# Exploring a minibinder's interface with Fumarase D

The target is Fumarase D from *Rouxiella*.

Target sequence: MSYEEPNALYAEACKLIGDTAFHFAVMGKETNKSEIADFLKSTLREKKESQQSVEKSLLYAIKLLEESFDNESKESKSAFEDKACQKK

Starting minibinder: GLEEIVLWLYVERESAEEKIRRIEEKLEELDPDDEEAEFLRRLRRIIRREARKPPRLIEVRITRPRRGG

Folding the sequences together gives this model.
Amino acid sequence: MSYEEPNALYAEACKLIGDTAFHFAVMGKETNKSEIADFLKSTLREKKESQQSVEKSLLYAIKLLEESFDNESKESKSAFEDKACQKK
Amino acid sequence: GLEEIVLWLYVERESAEEKIRRIEEKLEELDPDDEEAEFLRRLRRIIRREARKPPRLIEVRITRPRRGG
């Protein structure tokens, strides 16, 4: 049952991104990647101003979002998503 | 109008019920015929399906009403 830390960190970062996006969606706010990244950066800023420890997962989540900005322009047709939807 | 958005989701079995509860809470604030309510009902369905799988960050293209318009 020993899982490696890198997988856990990535999973935590993915969870943070997804939970933030979900929260925005339920509130009816813009859910694009830049809005989510701005929110996470604001969270990071608040933790630094409050001298709280900053979780590595927060830093990693911001990095993943910023990397996806580049990938989004390339994800066109080959990244057929909502593939769960094609049965509907 | 409507707009197509890309939504990132990460669904864990353990937290899926909480996410569904939050959606249902928001649905109570909306007119059932509202396109926003339809968006939320579809999101709920996706969450239920994804909760049965190993969690991963997924990207969903989904239509929702433009805000402010």
């Amino acid at each position: 049952m020993s899982y490696e830390e890198p997988n856990a960190l990535y999973a935590e970062a993915c969870k943070l991104i997804g939970d933030t996006a979900f929260h925005f969606a339920v509130m009816g706010k813009e859910t694009n990647k830049s809005e989510i990244a701005d929110f996470l950066k604001s969270t990071l800023r608040e933790k630094k101003e409050s001298q709280q420890s900053v979780e590595k997962s927060l830093l990693y989540a911001i990095k993943l979002l910023e990397e996806s900005f580049d990938n989004e322009s390339k994800e066109s047709k080959s990244a057929f998503e909502d593939k769960a939807c094609q049965k509907k | 109008g409507l707009e197509e958005i890309v939504l990132w989701l990460y669904v864990e079995r353990e937290s899926a019920e909480e996410k569904i509860r939050r959606i249902e809470e928001k649905l109570e604030e909306l007119d059932p015929d509202d396109e926003e309510a339809e968006f939320l009902r579809r999101l709920r369905r996706i969450i239920r399906r994804e909760a049965r799988k190993p969690p991963r960050l997924i990207e969903v293209r989904i239509t929702r009403p433009r805000r402010g318009g």

Every structure and outcome here is a computational prediction, not a laboratory measurement.

## Trial 1: E12Q

With E12Q, predicted binding comes out much weaker than for the starting design. Binder E12 sits in a loop, where it rests against target K15 and forms a salt bridge with it. Glutamine is about the same size but uncharged, and the variant cannot be placed reliably on the target.

The starting interface may be marginal enough that losing this attraction unsettles it, which need not make the charge essential in other settings. The starting design remains the parent sequence, the one on which the next trial is built.

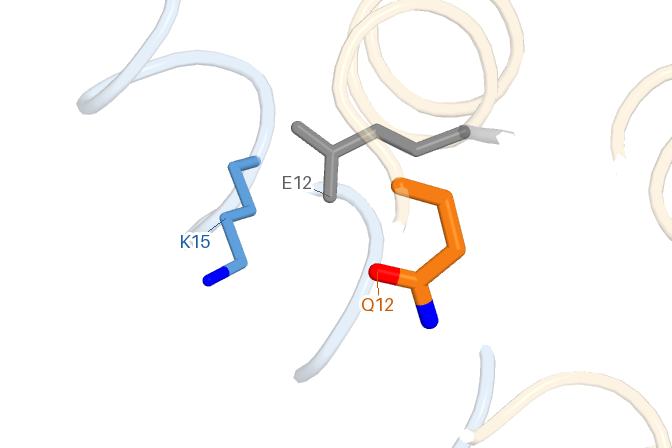
E12Q beside target K15, with the old side chain in gray, the new one in orange and the target residue in blue. Only one of the repeated predictions is pictured each time, with dashes for its possible hydrogen bonds; the text goes by what most predictions agree on, which may be fewer bonds.

## Trial 2: I5V, V6P and W8M

Next to the parent sequence, the variant with I5V, V6P and W8M is predicted to bind better. All three mutations lie in the binder's first strand. Position 5 only grazes target T31 before and after, while position 6 goes from a similar light touch to a backbone hydrogen bond with T31. M8 keeps the tryptophan's contacts with target I17 and K33 and also reaches L65. Elsewhere, binder R64 settles against target G28.

Proline may hold the backbone in a useful shape, and flexible methionine may fit this largely hydrophobic patch better than a rigid ring does. No single mutation can take the credit, and all three are carried forward.

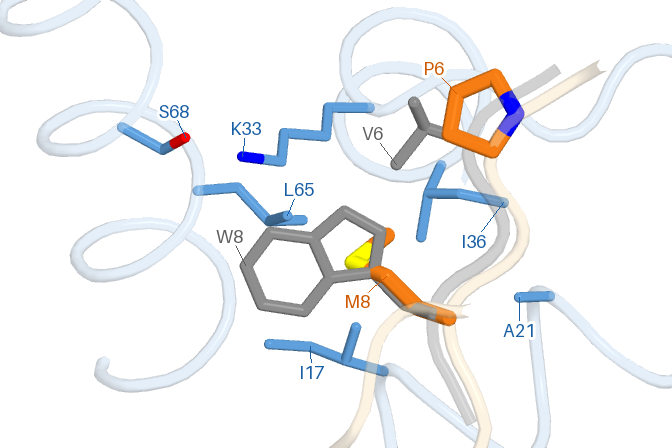
W8M and V6P, with target I17, A21, K33, I36, L65 and S68.

## Trial 3: R22Y, L57W and R64N

The variant with R22Y, L57W and R64N is expected to lose much of its affinity. In the parent sequence, R22 in the first helix leans on target F22, and loop residue L57 covers target C14 and I17. R64, in the second strand, lies against target G28 and hydrogen-bonds to the backbone of target A25 and K29.

The variant has no dependable bound structure. Tryptophan could be too bulky at 57, or asparagine too short to reach the target backbone, but the trial cannot separate these ideas. The mutations are dropped.

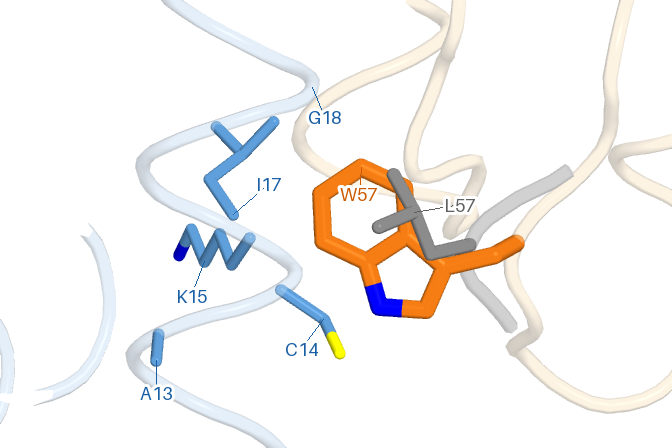
L57W overlaid on the parent's pose, near target C14, K15, I17 and G18.

## Trial 4: Y10F, I23W and R64H

With Y10F, I23W and R64H, modelled binding is far weaker than for the parent sequence. Binder Y10 lies in a loop against target C14 and K15, I23 in the first helix meets target F22, and R64 supplies the hydrogen bonds to the target backbone.

No convincing complex emerges. Phenylalanine preserves the ring at position 10, whereas tryptophan adds considerable bulk beside target F22 and histidine lacks arginine's reach. Any of them could contribute, and none is kept.

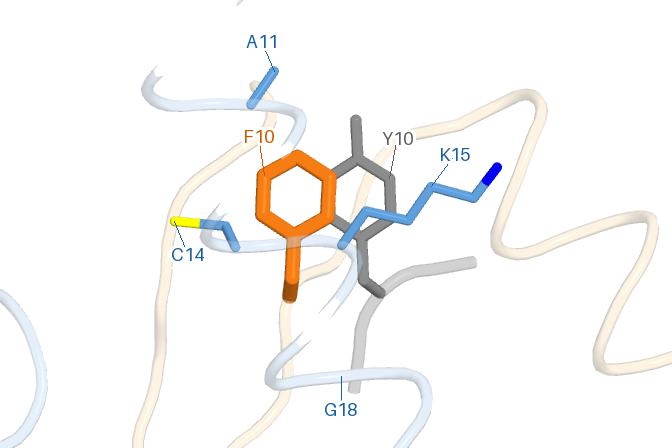
Y10F, with target A11, C14, K15 and G18.

## Trial 5: K19I

Compared with the parent sequence, the K19I variant is predicted to bind far worse. Binder K19, in the first helix, forms a salt bridge with target D19 while lying against target F22. With isoleucine there, the binder's placement becomes uncertain.

Lysine seems well suited to a spot where an acid neighbors an aromatic ring, because it carries a positive charge at the end of a hydrocarbon chain. The shorter, branched isoleucine offers only the hydrocarbon. K19 stays.

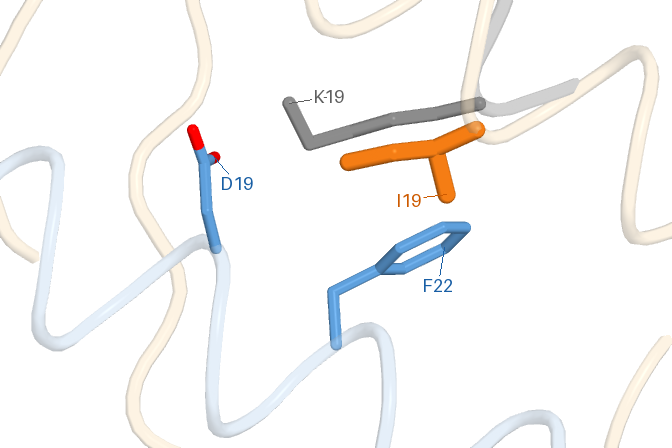
K19I superimposed on the parent's pose, beside target D19 and F22.

## Trial 6: L7Q, Y10H and K19L

Combining L7Q, Y10H and K19L is expected to cost a great deal of affinity. The parent's L7, in the first strand, nestles against target A21 and T31, its Y10 meets target C14 and K15, and its K19 engages target D19 and F22. The variant yields no trustworthy contacts to compare.

Leucine at 19 removes the charge just as isoleucine did, which may be explanation enough. Glutamine and histidine also make their positions more polar, so the cause remains open. The parent sequence is unchanged.

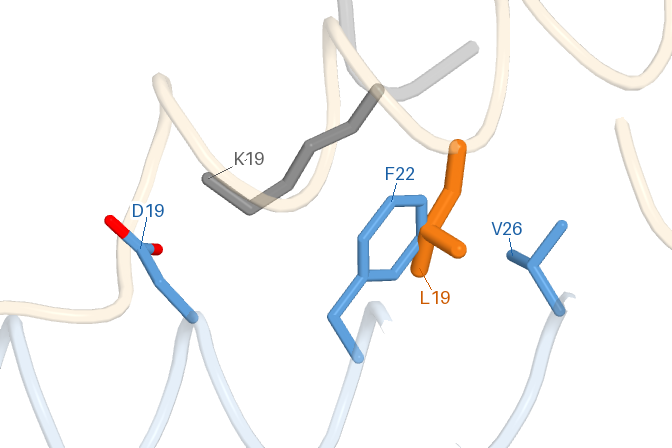
K19L laid over the parent's pose, with target D19, F22 and V26.

## Trial 7: Y10H, E36K and L43I

With Y10H, E36K and L43I, computed binding falls far below that of the parent sequence. Besides changing the ring that meets target C14 and K15, this trial alters the binder's second helix, where E36 skims target A25 and G28 and L43 presses against target F22.

The prediction settles on no clear binding arrangement. Y10H has now appeared in two poor variants, but always in company, so the charge reversal at 36 or the altered branching at 43 could also be responsible. All three are discarded.

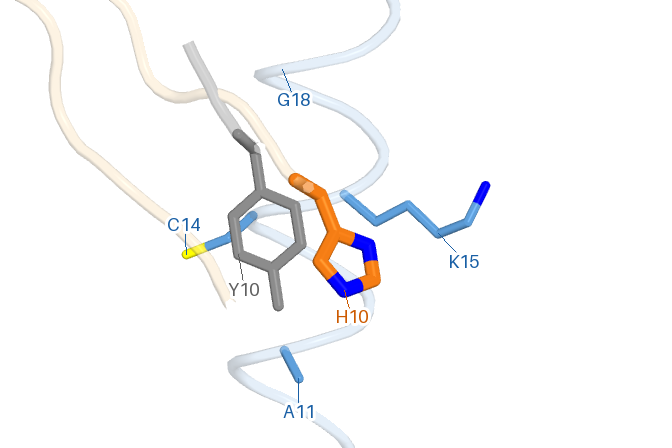
Y10H, with target A11, C14, K15 and G18.

## Trial 8: K26R

Next to the parent sequence, the K26R variant is predicted to bind about equally well. Binder K26, in the first helix, rests on target V26, while arginine only brushes it.

The swap preserves a long, positively charged side chain, and the looser contact has little apparent cost. That suggests close packing here is a minor part of the interface. The parent sequence keeps its lysine.

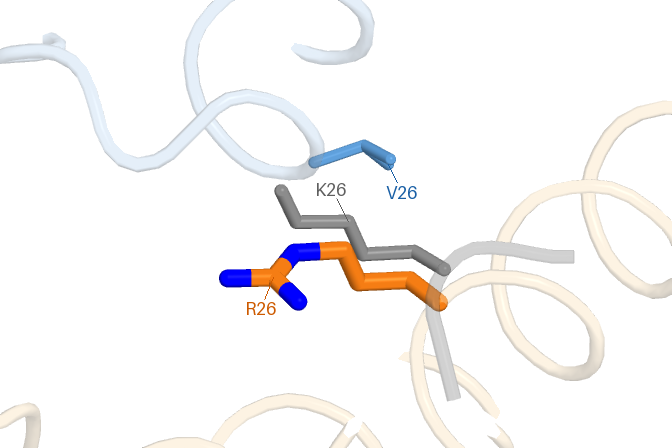
K26R beside target V26.

## Trial 9: L7M, L57M and R64Q

The variant with L7M, L57M and R64Q shows a steep drop in predicted affinity. In the parent sequence, L7 fits against target A21 and T31, L57 against target C14 and I17, and R64 reaches the backbone of target A25 and K29. Where the variant would sit is unclear.

Methionine is hydrophobic like leucine, but its unbranched chain may fill these spaces less snugly. This is also the third poor result involving R64, which hints at a role for the arginine without isolating it. Nothing is carried forward.

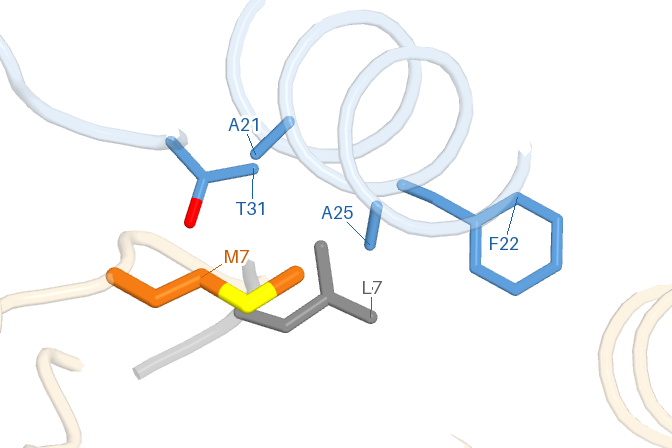
L7M, with target A21, F22, A25 and T31.

## Trial 10: P6Q, E12M and I47Y

With P6Q, E12M and I47Y, predicted binding comes out much weaker than for the parent sequence. Binder Q6 loses proline's backbone hydrogen bond to target T31 and only skims T31 and N32. M12 gives up the salt bridge and most of the contact with target K15. In the second helix, Y47 still meets target F22, as isoleucine did.

Binder L7 also comes away from target A21. The pattern suggests a loosening of the first strand and the loop after it, though each mutation's share is unknown. The parent sequence stands.

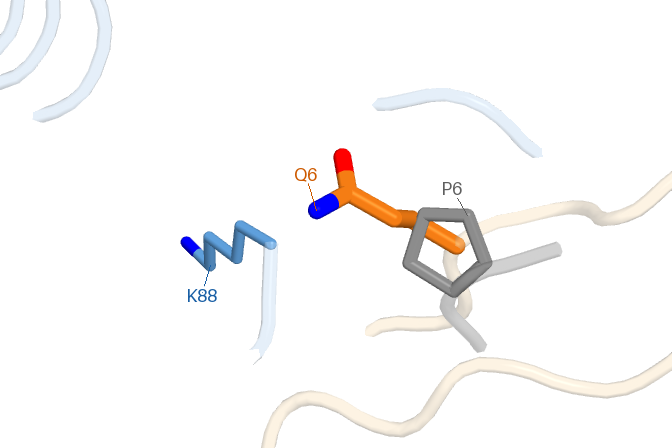
P6Q, shown with target K88.

## Trial 11: L9F, E12K and E36F

Relative to the parent sequence, the variant with L9F, E12K and E36F is modelled to bind far worse. Before mutation, binder L9 in the first strand just reaches target G18, E36 lightly touches target A25 and G28, and E12 pairs with target K15. Afterward, there is no reliable complex to inspect.

Lysine at 12 would turn an attraction to target K15 into a repulsion, a plausible source of trouble. The new phenylalanines might also crowd the interface. These mutations are left behind.

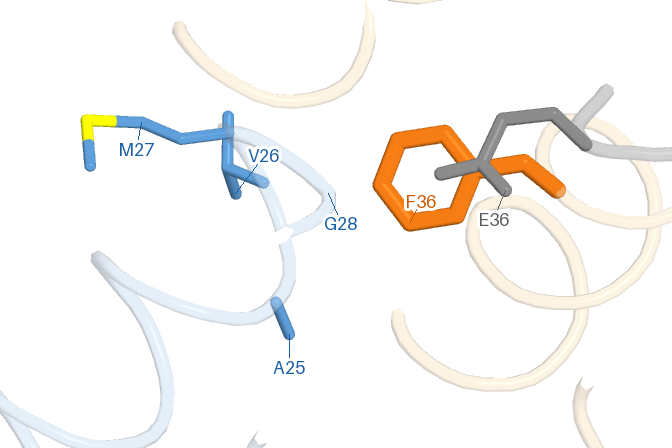
E36F, with target A25, V26, M27 and G28.

## Trial 12: E59L

The E59L variant is expected to keep roughly the affinity of the parent sequence. Binder E59, in the second strand, forms a salt bridge with target K33 in the starting design, but in the current parent it hardly reaches that lysine. Leucine makes no consistent target contact, and binder R64 stops resting on target G28.

Neither contact appears to carry much weight in this setting. With no clear gain from the swap, E59 is retained.

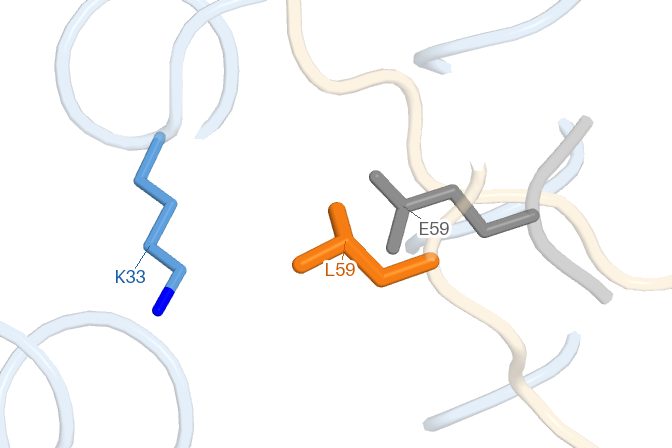
E59L, shown with target K33.

## Trial 13: L7K

With L7K, computed binding is far weaker than for the parent sequence. Binder L7 tucks against target A21 and T31, and with lysine in its place the binder finds no well-defined position on the target.

Because this mutation comes alone, the effect belongs to position 7. The methyl groups of alanine and threonine suit a hydrophobic neighbor, and burying a charge beside them is probably costly. Lysine is not adopted.

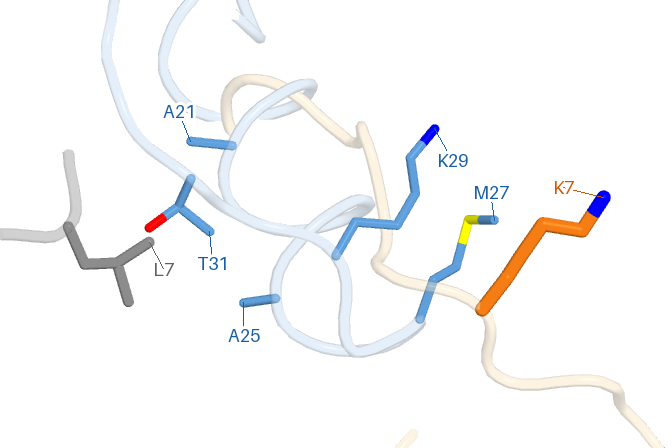
L7K overlaid on the parent's pose, among target A21, A25, M27, K29 and T31.

## Trial 14: L40F

Next to the parent sequence, the L40F variant is predicted to bind better. Binder L40, in the second helix, makes only glancing contact with target A25 and V26. Phenylalanine sits firmly against both, so the larger ring probably fills space over this hydrophobic patch that leucine leaves open.

The gain comes despite some shifts elsewhere. Binder R64 loses its contact with target G28 and its hydrogen bond to the backbone of target K29, and binder E59 ends up near the like-charged target E72. L40F joins the parent sequence.

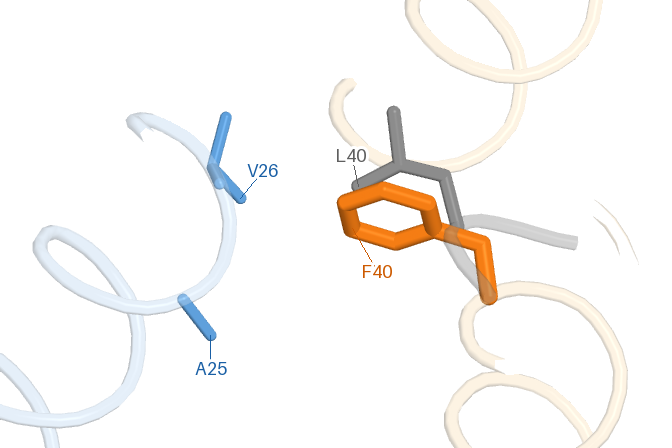
L40F beside target A25 and V26.

## Trial 15: E12Q

Made in the current parent sequence, E12Q is expected to leave affinity about where it is. Glutamine loses the salt bridge to target K15 but still lies against that side chain. Elsewhere, binder M8 loses a contact with target I36.

The same mutation was very damaging in trial 1. A reasonable inference is that the changes to the first strand and position 40 now support the interface well enough to make the salt bridge dispensable. A mutation's effect can depend heavily on the sequence around it. The parent keeps E12.

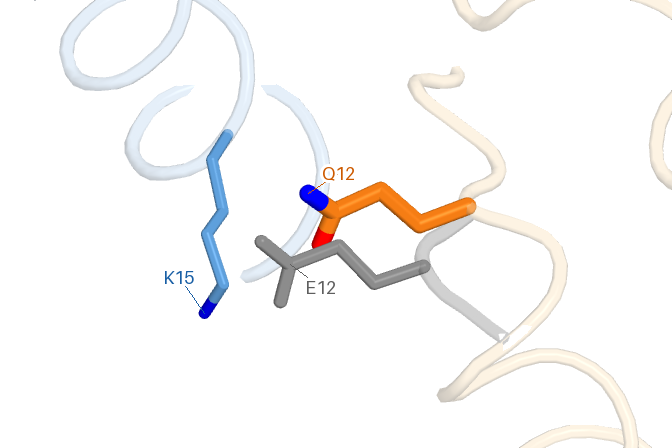
E12Q, shown with target K15.

## Trial 16: V5I, P6V and E12D

With V5I, P6V and E12D, modelled binding comes out weaker than for the parent sequence. The first two mutations restore starting residues. Position 5 still grazes target T31, but V6 loses proline's backbone hydrogen bond to T31 and its contact with target N32. D12 keeps the negative charge, yet the shorter side chain forms no salt bridge and scarcely reaches target K15.

Binder F39 and F40 both lose contact with target A25, and relief of a like-charge pairing between binder E3 and target E30 evidently does not compensate. The result fits a useful role for P6 without proving it. The mutations are dropped.

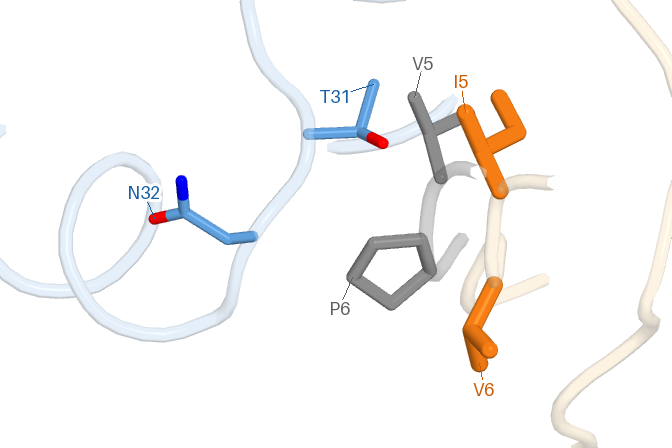
P6V and V5I, with target T31 and N32.

## Trial 17: G1S, L7I and Y10W

Compared with the parent sequence, the variant with G1S, L7I and Y10W is predicted to bind better. The binder's first residue has no lasting target contact in either form. I7 stays against target T31 but gives up leucine's contacts with target A21 and A25. W10 keeps tyrosine's contacts with target C14 and K15 and extends to A11.

Meanwhile, binder E12 loses its salt bridge to target K15, M8 leaves target I36, and E59 is no longer near target E72. The broader ring at 10 is an appealing explanation for the gain, but it is not tested alone. All three mutations are kept.

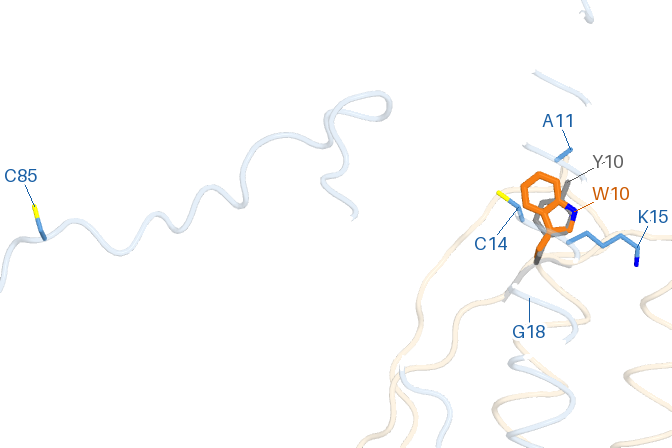
Y10W, with target A11, C14, K15, G18 and C85.

## What Fumarase D wants from a binder

The best design overall comes from trial 17. It carries G1S, I5V, V6P, L7I, W8M, Y10W and L40F, has a confidently modelled interface, and is predicted to bind far better than the starting design.

Final sequence: SLEEVPIMLWVERESAEEKIRRIEEKLEELDPDDEEAEFFRRLRRIIRREARKPPRLIEVRITRPRRGG

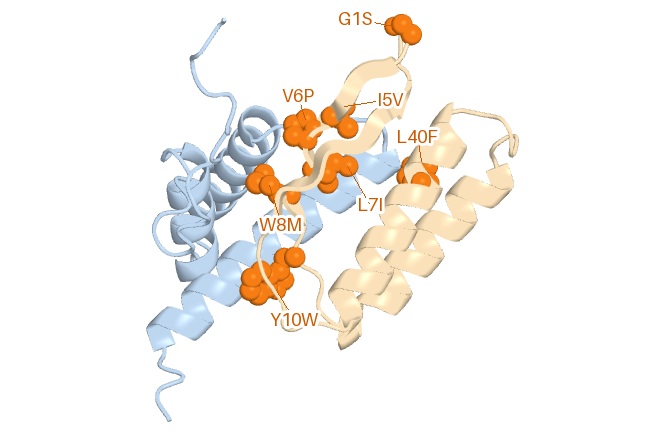
The whole final complex, with the target in pale blue, the binder in pale orange and side chains that differ from the start as orange spheres.

The predictions favor a hydrophobic first strand, with proline at binder position 6 making a backbone hydrogen bond to target T31, leucine or isoleucine at 7, and methionine at 8 against target I17, K33 and L65. In the loops, they favor a large aromatic ring at 10 over target A11, C14 and K15, with leucine retained at 57 beside target C14 and I17. Most of these preferences come from mutations made in groups.

On the binder's helices, the clearest predicted gain is phenylalanine at 40, which covers target A25 and V26 alongside binder F39. Target F22 is surrounded by binder K19, R22, I23, L43 and I47, and the predictions favor lysine at 19, where it can also pair with target D19. Binder R64, which reaches the backbone of target A25, looks worth keeping, although it is never changed alone.

The predictions argue against a lysine at binder position 7, a hydrophobic replacement at 19 and, less certainly, losing the proline at 6. At 12, they favor glutamate beside target K15, with glutamine tolerated once the rest of the interface is improved. There is more freedom at 26 and 59, where arginine and leucine, respectively, leave predicted binding about the same.